Student: The target is elongation factor P from Candidatus Berkelbacteria.

Target sequence: MFSIASLKPGIKILVDNIPFEVLEAHHSKMARSVGQTQTKFKNLLNNSVISKVFSGNITLEPADIFYKKSQFLYCDSDNFIFMDPKTFEQIEIANEKILDKKKWLREEQEVDLMFWENQAIGINLPAKITLKVKEALPGVKGDRQSAGTKKITLETGAQIDAPLFIKTGDKVLINTELNQYIKRI

Starting minibinder: MTEKEKEILRIEKNFLETLKQMLERIERIAKEAEKEKSKKRKKELEEEVETRKGPVAAFIEQFPSVIEEML

Predicted complex (target, then binder):
């Protein structure tokens, strides 16, 4: 059981038999009033985000979420297919649960599968991954623009902004949470 | 068959199915490269075939360790 005042980003809670992740929790208390907690939750089954304000101190049930190491194999029209590296068992996750992360997945990418009630409901990617540049056109001339960046296309199809010196075939480190180039490898 | 022996057989079957799928993907890319009219695109596909061979070798090498840990 979690008190509402103890919520922090990353905590997993169960509300009406739906698992949520806390994204934000801000507590405030004015003199002569009950405390209030402004929260933002992510529904782990459909990825929607809700905001809620709670008055006073309520308790919330933990969601029993666990992770298993896995490796991305491929996707088809309906599912993304992952493999358990110890049993080689394939685990399917519906496309709509992965689409926001598809742009970072290359085959063989190690991920953690998120499980709830023995069902794989999503994945966690590493915050930083290395990908090969599939296309980086020569920079457009902008001598008076010293801070130029350009769009590059990564091997997974993702597009990001990168320094003008990046070339096709380079390997780059990417922050998957911020959608940002970090450095060339 | 013991329960341990059944589990090993299941893991062996899973391994073979995944290996087959990896090889079939390489074959499909190679066939696409044979049909490709653009020299640049054809070379890209041929390079992709070569880069996928390393992961197959690594996958094959992974298998004995998994079985040994079960014994």
């Amino acid at each position: 059981m979690f008190s509402i005042a103890s919520l922090k980003p990353g905590i997993k809670i169960l509300v009406d038999n739906i698992p949520f992740e806390v994204l934000e929790a801000h507590h405030s208390k004015m003199a002569r009033s009950v405390g209030q907690t402004q929260t933002k939750f992510k529904n782990l089954l459909n990825n929607s985000v809700i905001s809620k304000v709670f008055s006073g101190n309520i308790t919330l049930e933990p969601a029993d979420i666990f992770y298993k190491k896995s490796q991305f194999l491929y996707c088809d029209s309906d599912n993304f297919i992952f493999m358990d590296p110890k049993t080689f068992e394939q685990i399917e996750i519906a496309n709509e649960k992965i689409l926001d992360k598809k742009k970072w997945l290359r085959e063989e990418q190690e991920v953690d599968l998120m499980f709830w009630e023995n069902q794989a409901i999503g994945i966690n990617l590493p915050a930083k991954i290395t990908l090969k540049v599939k296309e980086a056109l020569p920079g457009v001339k902008g001598d008076r623009q010293s801070a130029g960046t350009k769009k590059i296309t990564l091997e997974t199809g993702a597009q990001i902004d990168a320094p003008l010196f990046i070339k096709t075939g380079d390997k780059v480190l990417i922050n998957t949470e911020l959608n940002q180039y970090i450095k060339r490898i | 068959m013991t329960e341990k022996e059944k589990e090993i057989l299941r893991i062996e079957k899973n391994f073979l199915e995944t290996l087959k799928q990896m090889l079939e993907r390489i074959e499909r890319i190679a066939k696409e490269a044979e049909k490709e009219k653009s020299k640049k695109r054809k070379k890209e596909l041929e390079e992709e075939v070569e880069t996928r061979k390393g992961p197959v070798a690594a996958f094959i090498e992974q298998f004995p360790s998994v079985i040994e840990e079960m014994l």

Tutor: All structures and binding effects here are computed predictions, so experiments might show something different.

Student: In the first trial, would I to V at position 11 and Q to N at position 62 tighten or loosen the binder's grip?

Tutor: Neither, by prediction, so the starting design remains the incumbent, our best so far. In the binder's first helix, the smaller V11 still rests against target T87 and F88. In its second helix, N62 gives up glutamine's contact with target F88 and its hydrogen bond to the target's P85 backbone, which suggests that bond is dispensable.

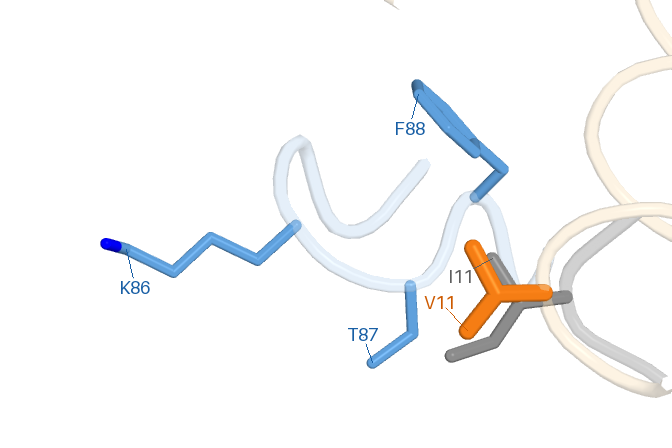
I to V at position 11, with the old side chain gray, the new one orange, and target K86, T87 and F88 blue. These views use one predicted model apiece and draw its polar contacts as dashes; some don't hold up in repeat predictions, and the text doesn't count them.

Student: With F to L at position 15 and Q to N at position 21, does it bind less or more avidly than the incumbent?

Tutor: Less avidly, the model predicts. In the first helix, F15 lies against target F88 and Q21 hydrogen-bonds to target Q90. The smaller replacements may fall short, but the variant cannot be placed reliably, and neither swap can be blamed alone.

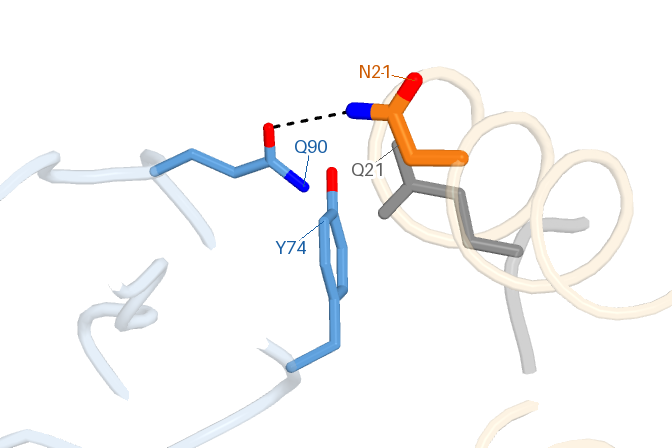
Q to N at position 21, near target Y74 and Q90.

Student: Will M to Y at position 22 and E to A at position 69 let the binder engage more strongly?

Tutor: Yes, more strongly in the prediction, and both swaps enter the incumbent. M22, in the first helix, has no lasting target contact, whereas tyrosine grazes target L73 and E108. Binder R25 meanwhile leaves target Y74. Position 69, in the second helix, has no steady partner either way, so tyrosine is the more visible change, though this trial cannot separate their effects.

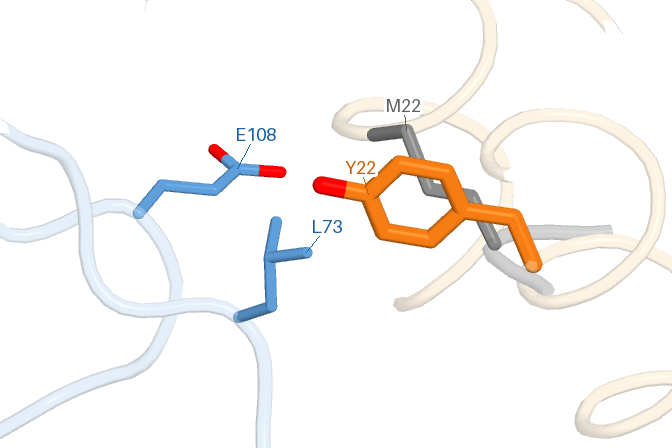
M to Y at position 22, near target L73 and E108.

Student: Is Q to E at position 62 with V to E at position 66 worth pursuing?

Tutor: Not for binding, which is predicted to be about unchanged. E62 only brushes target F88 and lacks glutamine's hydrogen-bond donor for the P85 backbone, while E66 loses valine's contact with target K86 and F88. Binder P55 and F63 also lose contacts as binder P64 meets target F88. This end of the second helix seems tolerant.

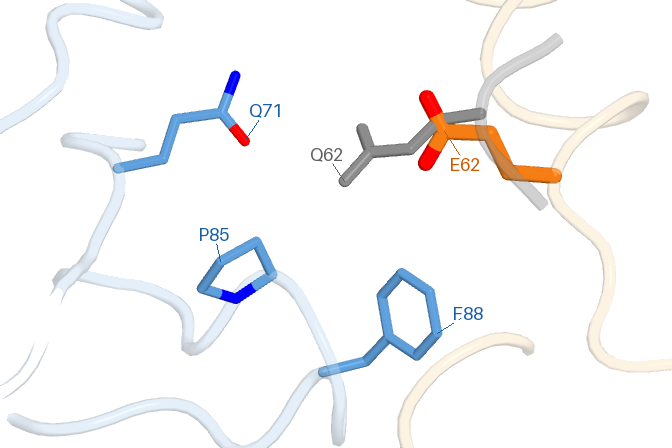
Q to E at position 62, near target Q71, P85 and F88.

Student: Suppose P to W at position 55 is introduced. What happens to binding?

Tutor: It is predicted to improve greatly, making this the incumbent. Proline, in the second helix, touches target E108, while tryptophan spreads across E107 and E108. Binder Y22 now settles against target E108 and hydrogen-bonds to it. The broad ring probably covers more surface, and removing proline may steady the helix. That apparently outweighs binder V66 leaving target K86 and binder E48 approaching the like-charged target E107.

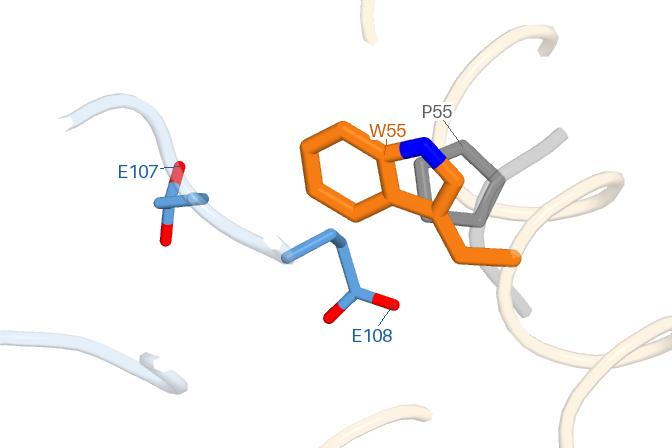
P to W at position 55, near target E107 and E108.

Student: Would F to M at position 59 be a step backward?

Tutor: Yes, predicted binding worsens. From the second helix, F59 spans target M83 and F88, but methionine reaches only F88. Binder I11 and Q62 also slip off that ring, although binder Y22 gains target L73. A rigid aromatic side chain seems to fill this hydrophobic patch better than a flexible one.

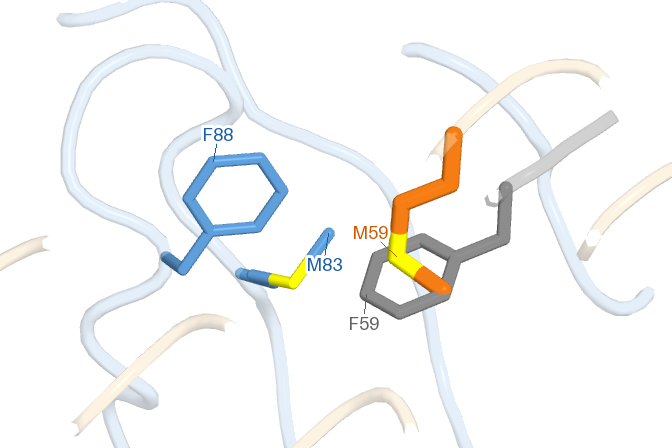
F to M at position 59, near target M83 and F88.

Student: Would F to W at position 63 tighten or loosen the grip?

Tutor: Neither is expected, so the incumbent stays. F63, a helical turn beyond F59, leans on target F88, while tryptophan finds no steady partner. That contact appears less important than those at position 59.

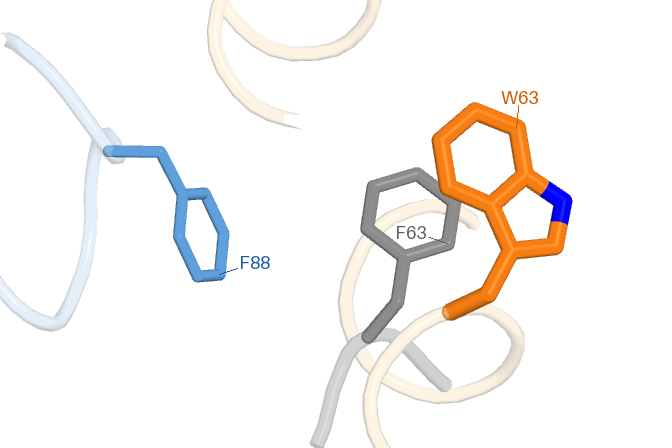
F to W at position 63, near target F88.

Student: Does I to E at position 11 make it bind less or more avidly?

Tutor: Far less avidly, by prediction. Isoleucine nestles against target T87 and F88, and the glutamate variant has no dependable placement. Burying a charge against that ring is probably costly, whereas the earlier valine keeps the contact nonpolar.

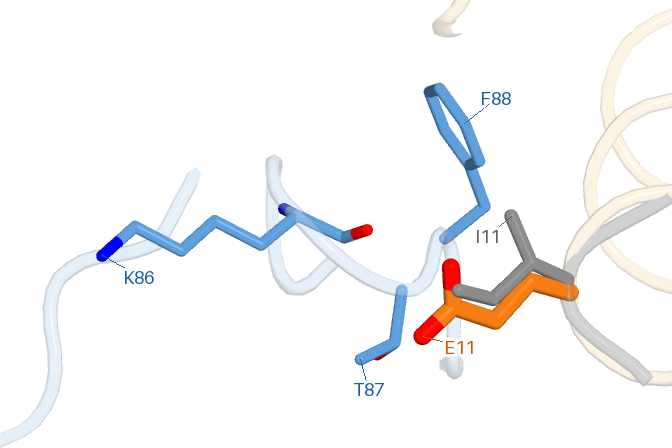
I to E at position 11, overlaid on the earlier design's pose, near target K86, T87 and F88.

Student: Will N to I at position 14 let it engage more strongly?

Tutor: No, far less strongly in the model. N14, in the first helix, hydrogen-bonds to the backbone of target T87 and touches F88. Isoleucine's side chain cannot make that bond, a plausible cause, though the variant's binding position is uncertain.

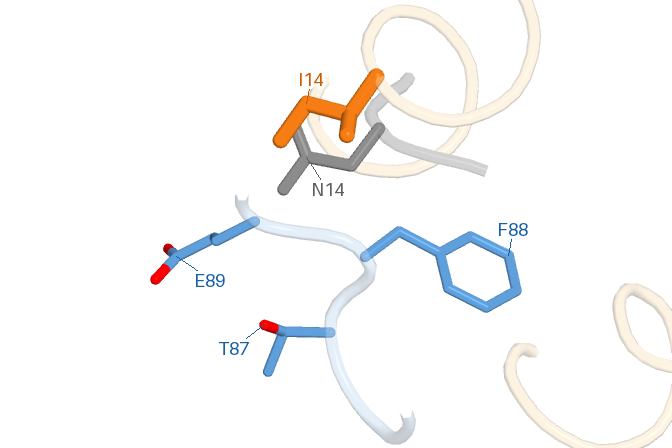
N to I at position 14, near target T87, F88 and E89.

Student: Is Y to K at position 22 worth pursuing?

Tutor: Not for binding, which is computed to be about the same, so tyrosine stays. Lysine replaces tyrosine's hydrogen bond and packing against target E108 with a salt bridge to it. Binder E48 also moves away from target E107, and binder Q62 from target F88. One polar link to E108 seems able to stand in for another.

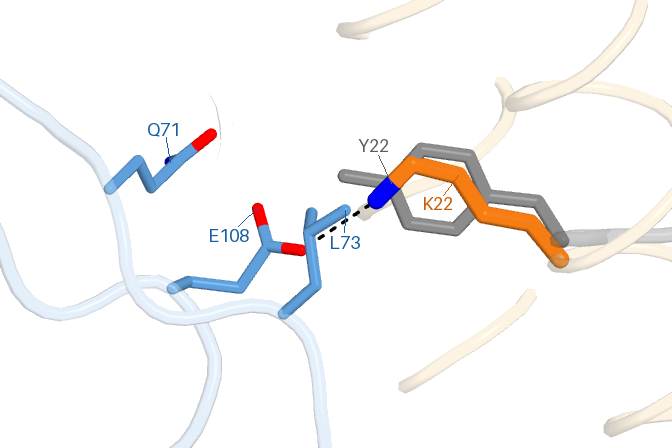
Y to K at position 22, near target Q71, L73 and E108.

Student: Suppose the swap is Y to F at position 22. What happens then?

Tutor: Predicted binding weakens sharply. Without the hydroxyl, the ring lies against target L73 and loses its hold on E108. Binder E48 again leaves target E107, without rescuing binding. Taken with lysine, this suggests that position 22 needs a polar partner for E108 more than it needs a ring.

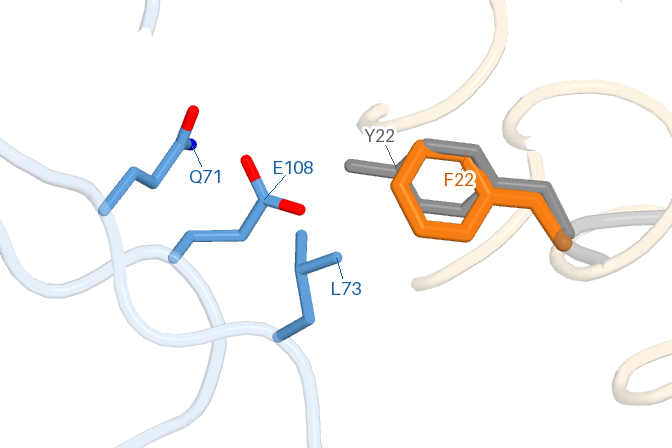
Y to F at position 22, near target Q71, L73 and E108.

Student: Would Q to N at position 62, on its own, be a step backward?

Tutor: No, the prediction is more like standing still, and Q62 stays. In this incumbent, glutamine simply rests against target F88. The shorter asparagine loses that contact, while binder R25 and V66 regain target Y74 and K86, respectively. Position 62 again looks tolerant.

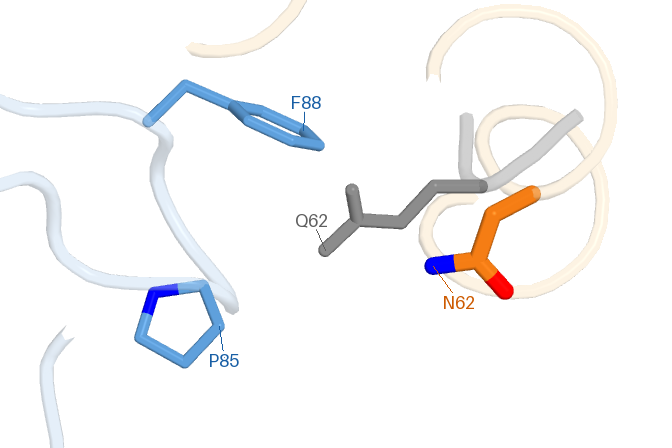
Q to N at position 62, near target P85 and F88.

Student: Would F to P at position 15 tighten or loosen the grip?

Tutor: Loosen it greatly, according to the model, which finds no convincing bound arrangement. Proline removes the ring that meets target F88 and, lacking a backbone amide hydrogen, probably distorts the first helix as well.

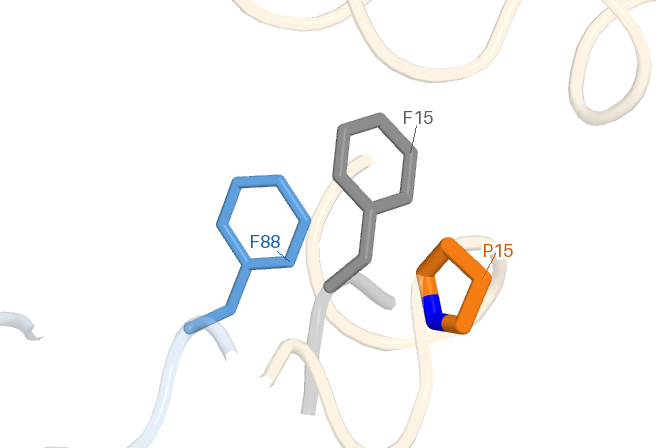
F to P at position 15, overlaid on the earlier design's pose, near target F88.

Student: With N to F at position 14, does it bind less or more avidly?

Tutor: Far less avidly is the prediction, with no trustworthy placement. Like isoleucine, phenylalanine cannot replace asparagine's hydrogen bond to the target's T87 backbone, and its bulk may crowd the site. Being next to target F88 is apparently not enough to make a position favor hydrophobic residues.

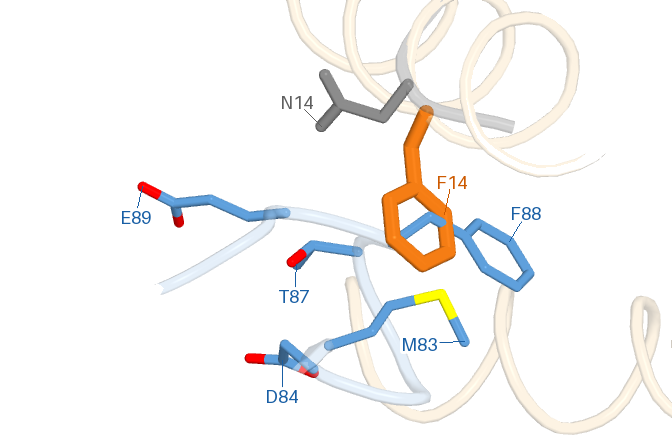
N to F at position 14, overlaid on the earlier design's pose, near target M83, D84, T87, F88 and E89.

Student: Will T to V at position 18 let it engage more strongly?

Tutor: Yes, modelled binding is stronger, and this becomes the incumbent. Threonine, in the first helix, touches target M83 and hydrogen-bonds to Q90. Valine, with a methyl in place of the hydroxyl, gives up that bond and fits against L73, M83 and Q90 on the target's strands. This largely nonpolar spot seems to reward packing over the hydrogen bond.

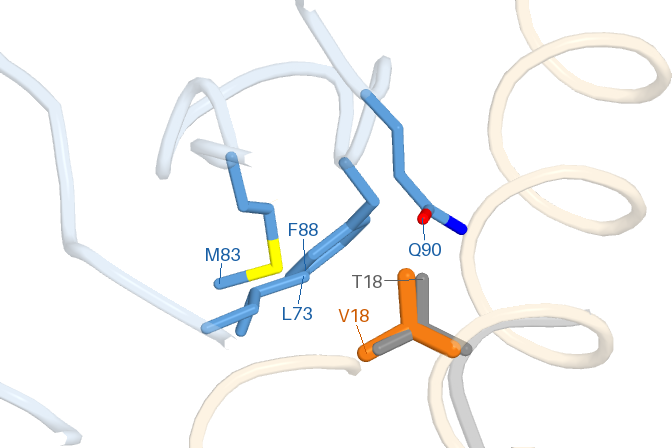
T to V at position 18, near target L73, M83, F88 and Q90.

Student: Is F to V at position 15 worth pursuing?

Tutor: No, it is predicted to bind worse. Valine still touches target F88, but probably covers less of it than phenylalanine does. Binder Q21 also trades its hydrogen bond to target Q90 for contact with target Y74.

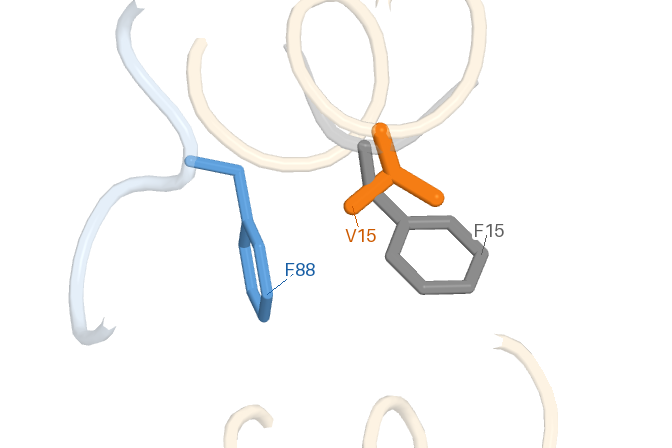
F to V at position 15, near target F88.

Student: Suppose I to Y at position 11 is introduced. What happens to binding?

Tutor: It is expected to weaken greatly. Tyrosine keeps isoleucine's contact with target T87 but loses F88. Binder Q21 again shifts from target Q90 to Y74, and a salt bridge from binder R25 to target E107 does not compensate. The ring may be too large for a spot that suits compact nonpolar side chains.

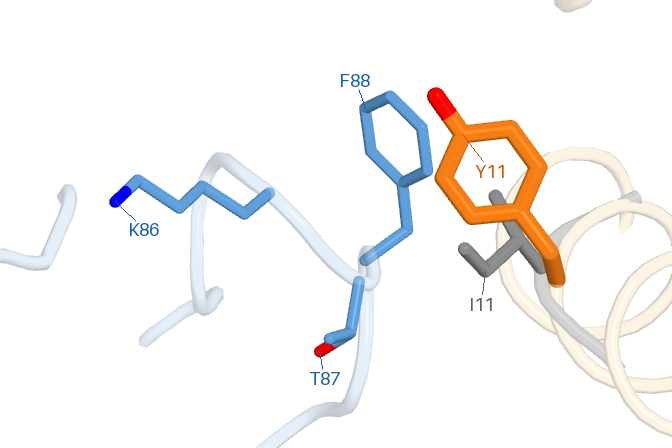
I to Y at position 11, near target K86, T87 and F88.

Student: Which design comes out best overall?

Tutor: The one carrying T to V at position 18, M to Y at position 22, P to W at position 55 and E to A at position 69. It is predicted to bind far better than the start, with a confidently modelled interface.

Final sequence: MTEKEKEILRIEKNFLEVLKQYLERIERIAKEAEKEKSKKRKKELEEEVETRKGWVAAFIEQFPSVIEAML

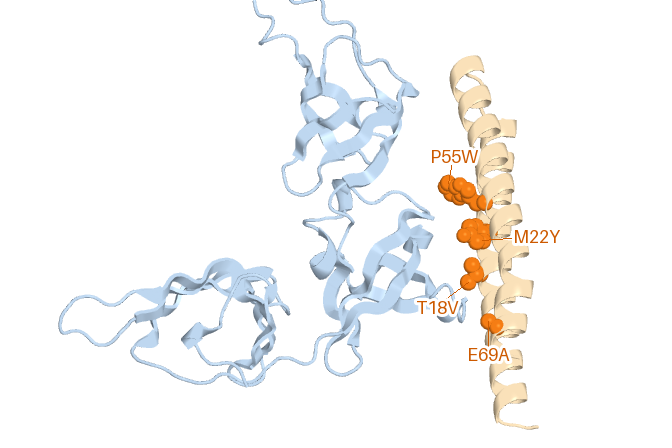
The whole final complex, with the target pale blue, the binder pale orange, and side chains that differ from the start as orange spheres.

Student: What does this target want from a binder?

Tutor: The predictions favor nonpolar side chains around the target's loop residue F88 and nearby M83: a compact one at binder position 11, and phenylalanines at 15 and 59. Among them, binder N14 supplies a hydrogen bond to the target's T87 backbone, while binder V18 extends the packing to target L73.

At the target's acidic E107 and E108, they favor a broad tryptophan at binder position 55 and a hydrogen-bond donor or positive charge at 22. In the final design, binder Y22 bonds to target Q71 as well as E108. Binder R52 pairs with target E107 and binder Q21 with target Q90, though no trial isolates either link.

Binder positions 62, 63 and 66 tolerate the swaps tried. The predictions argue against negative charge or a bulky ring at 11, hydrophobic replacements at 14, smaller residues or proline at 15, a ring without its hydroxyl at 22, and methionine at 59.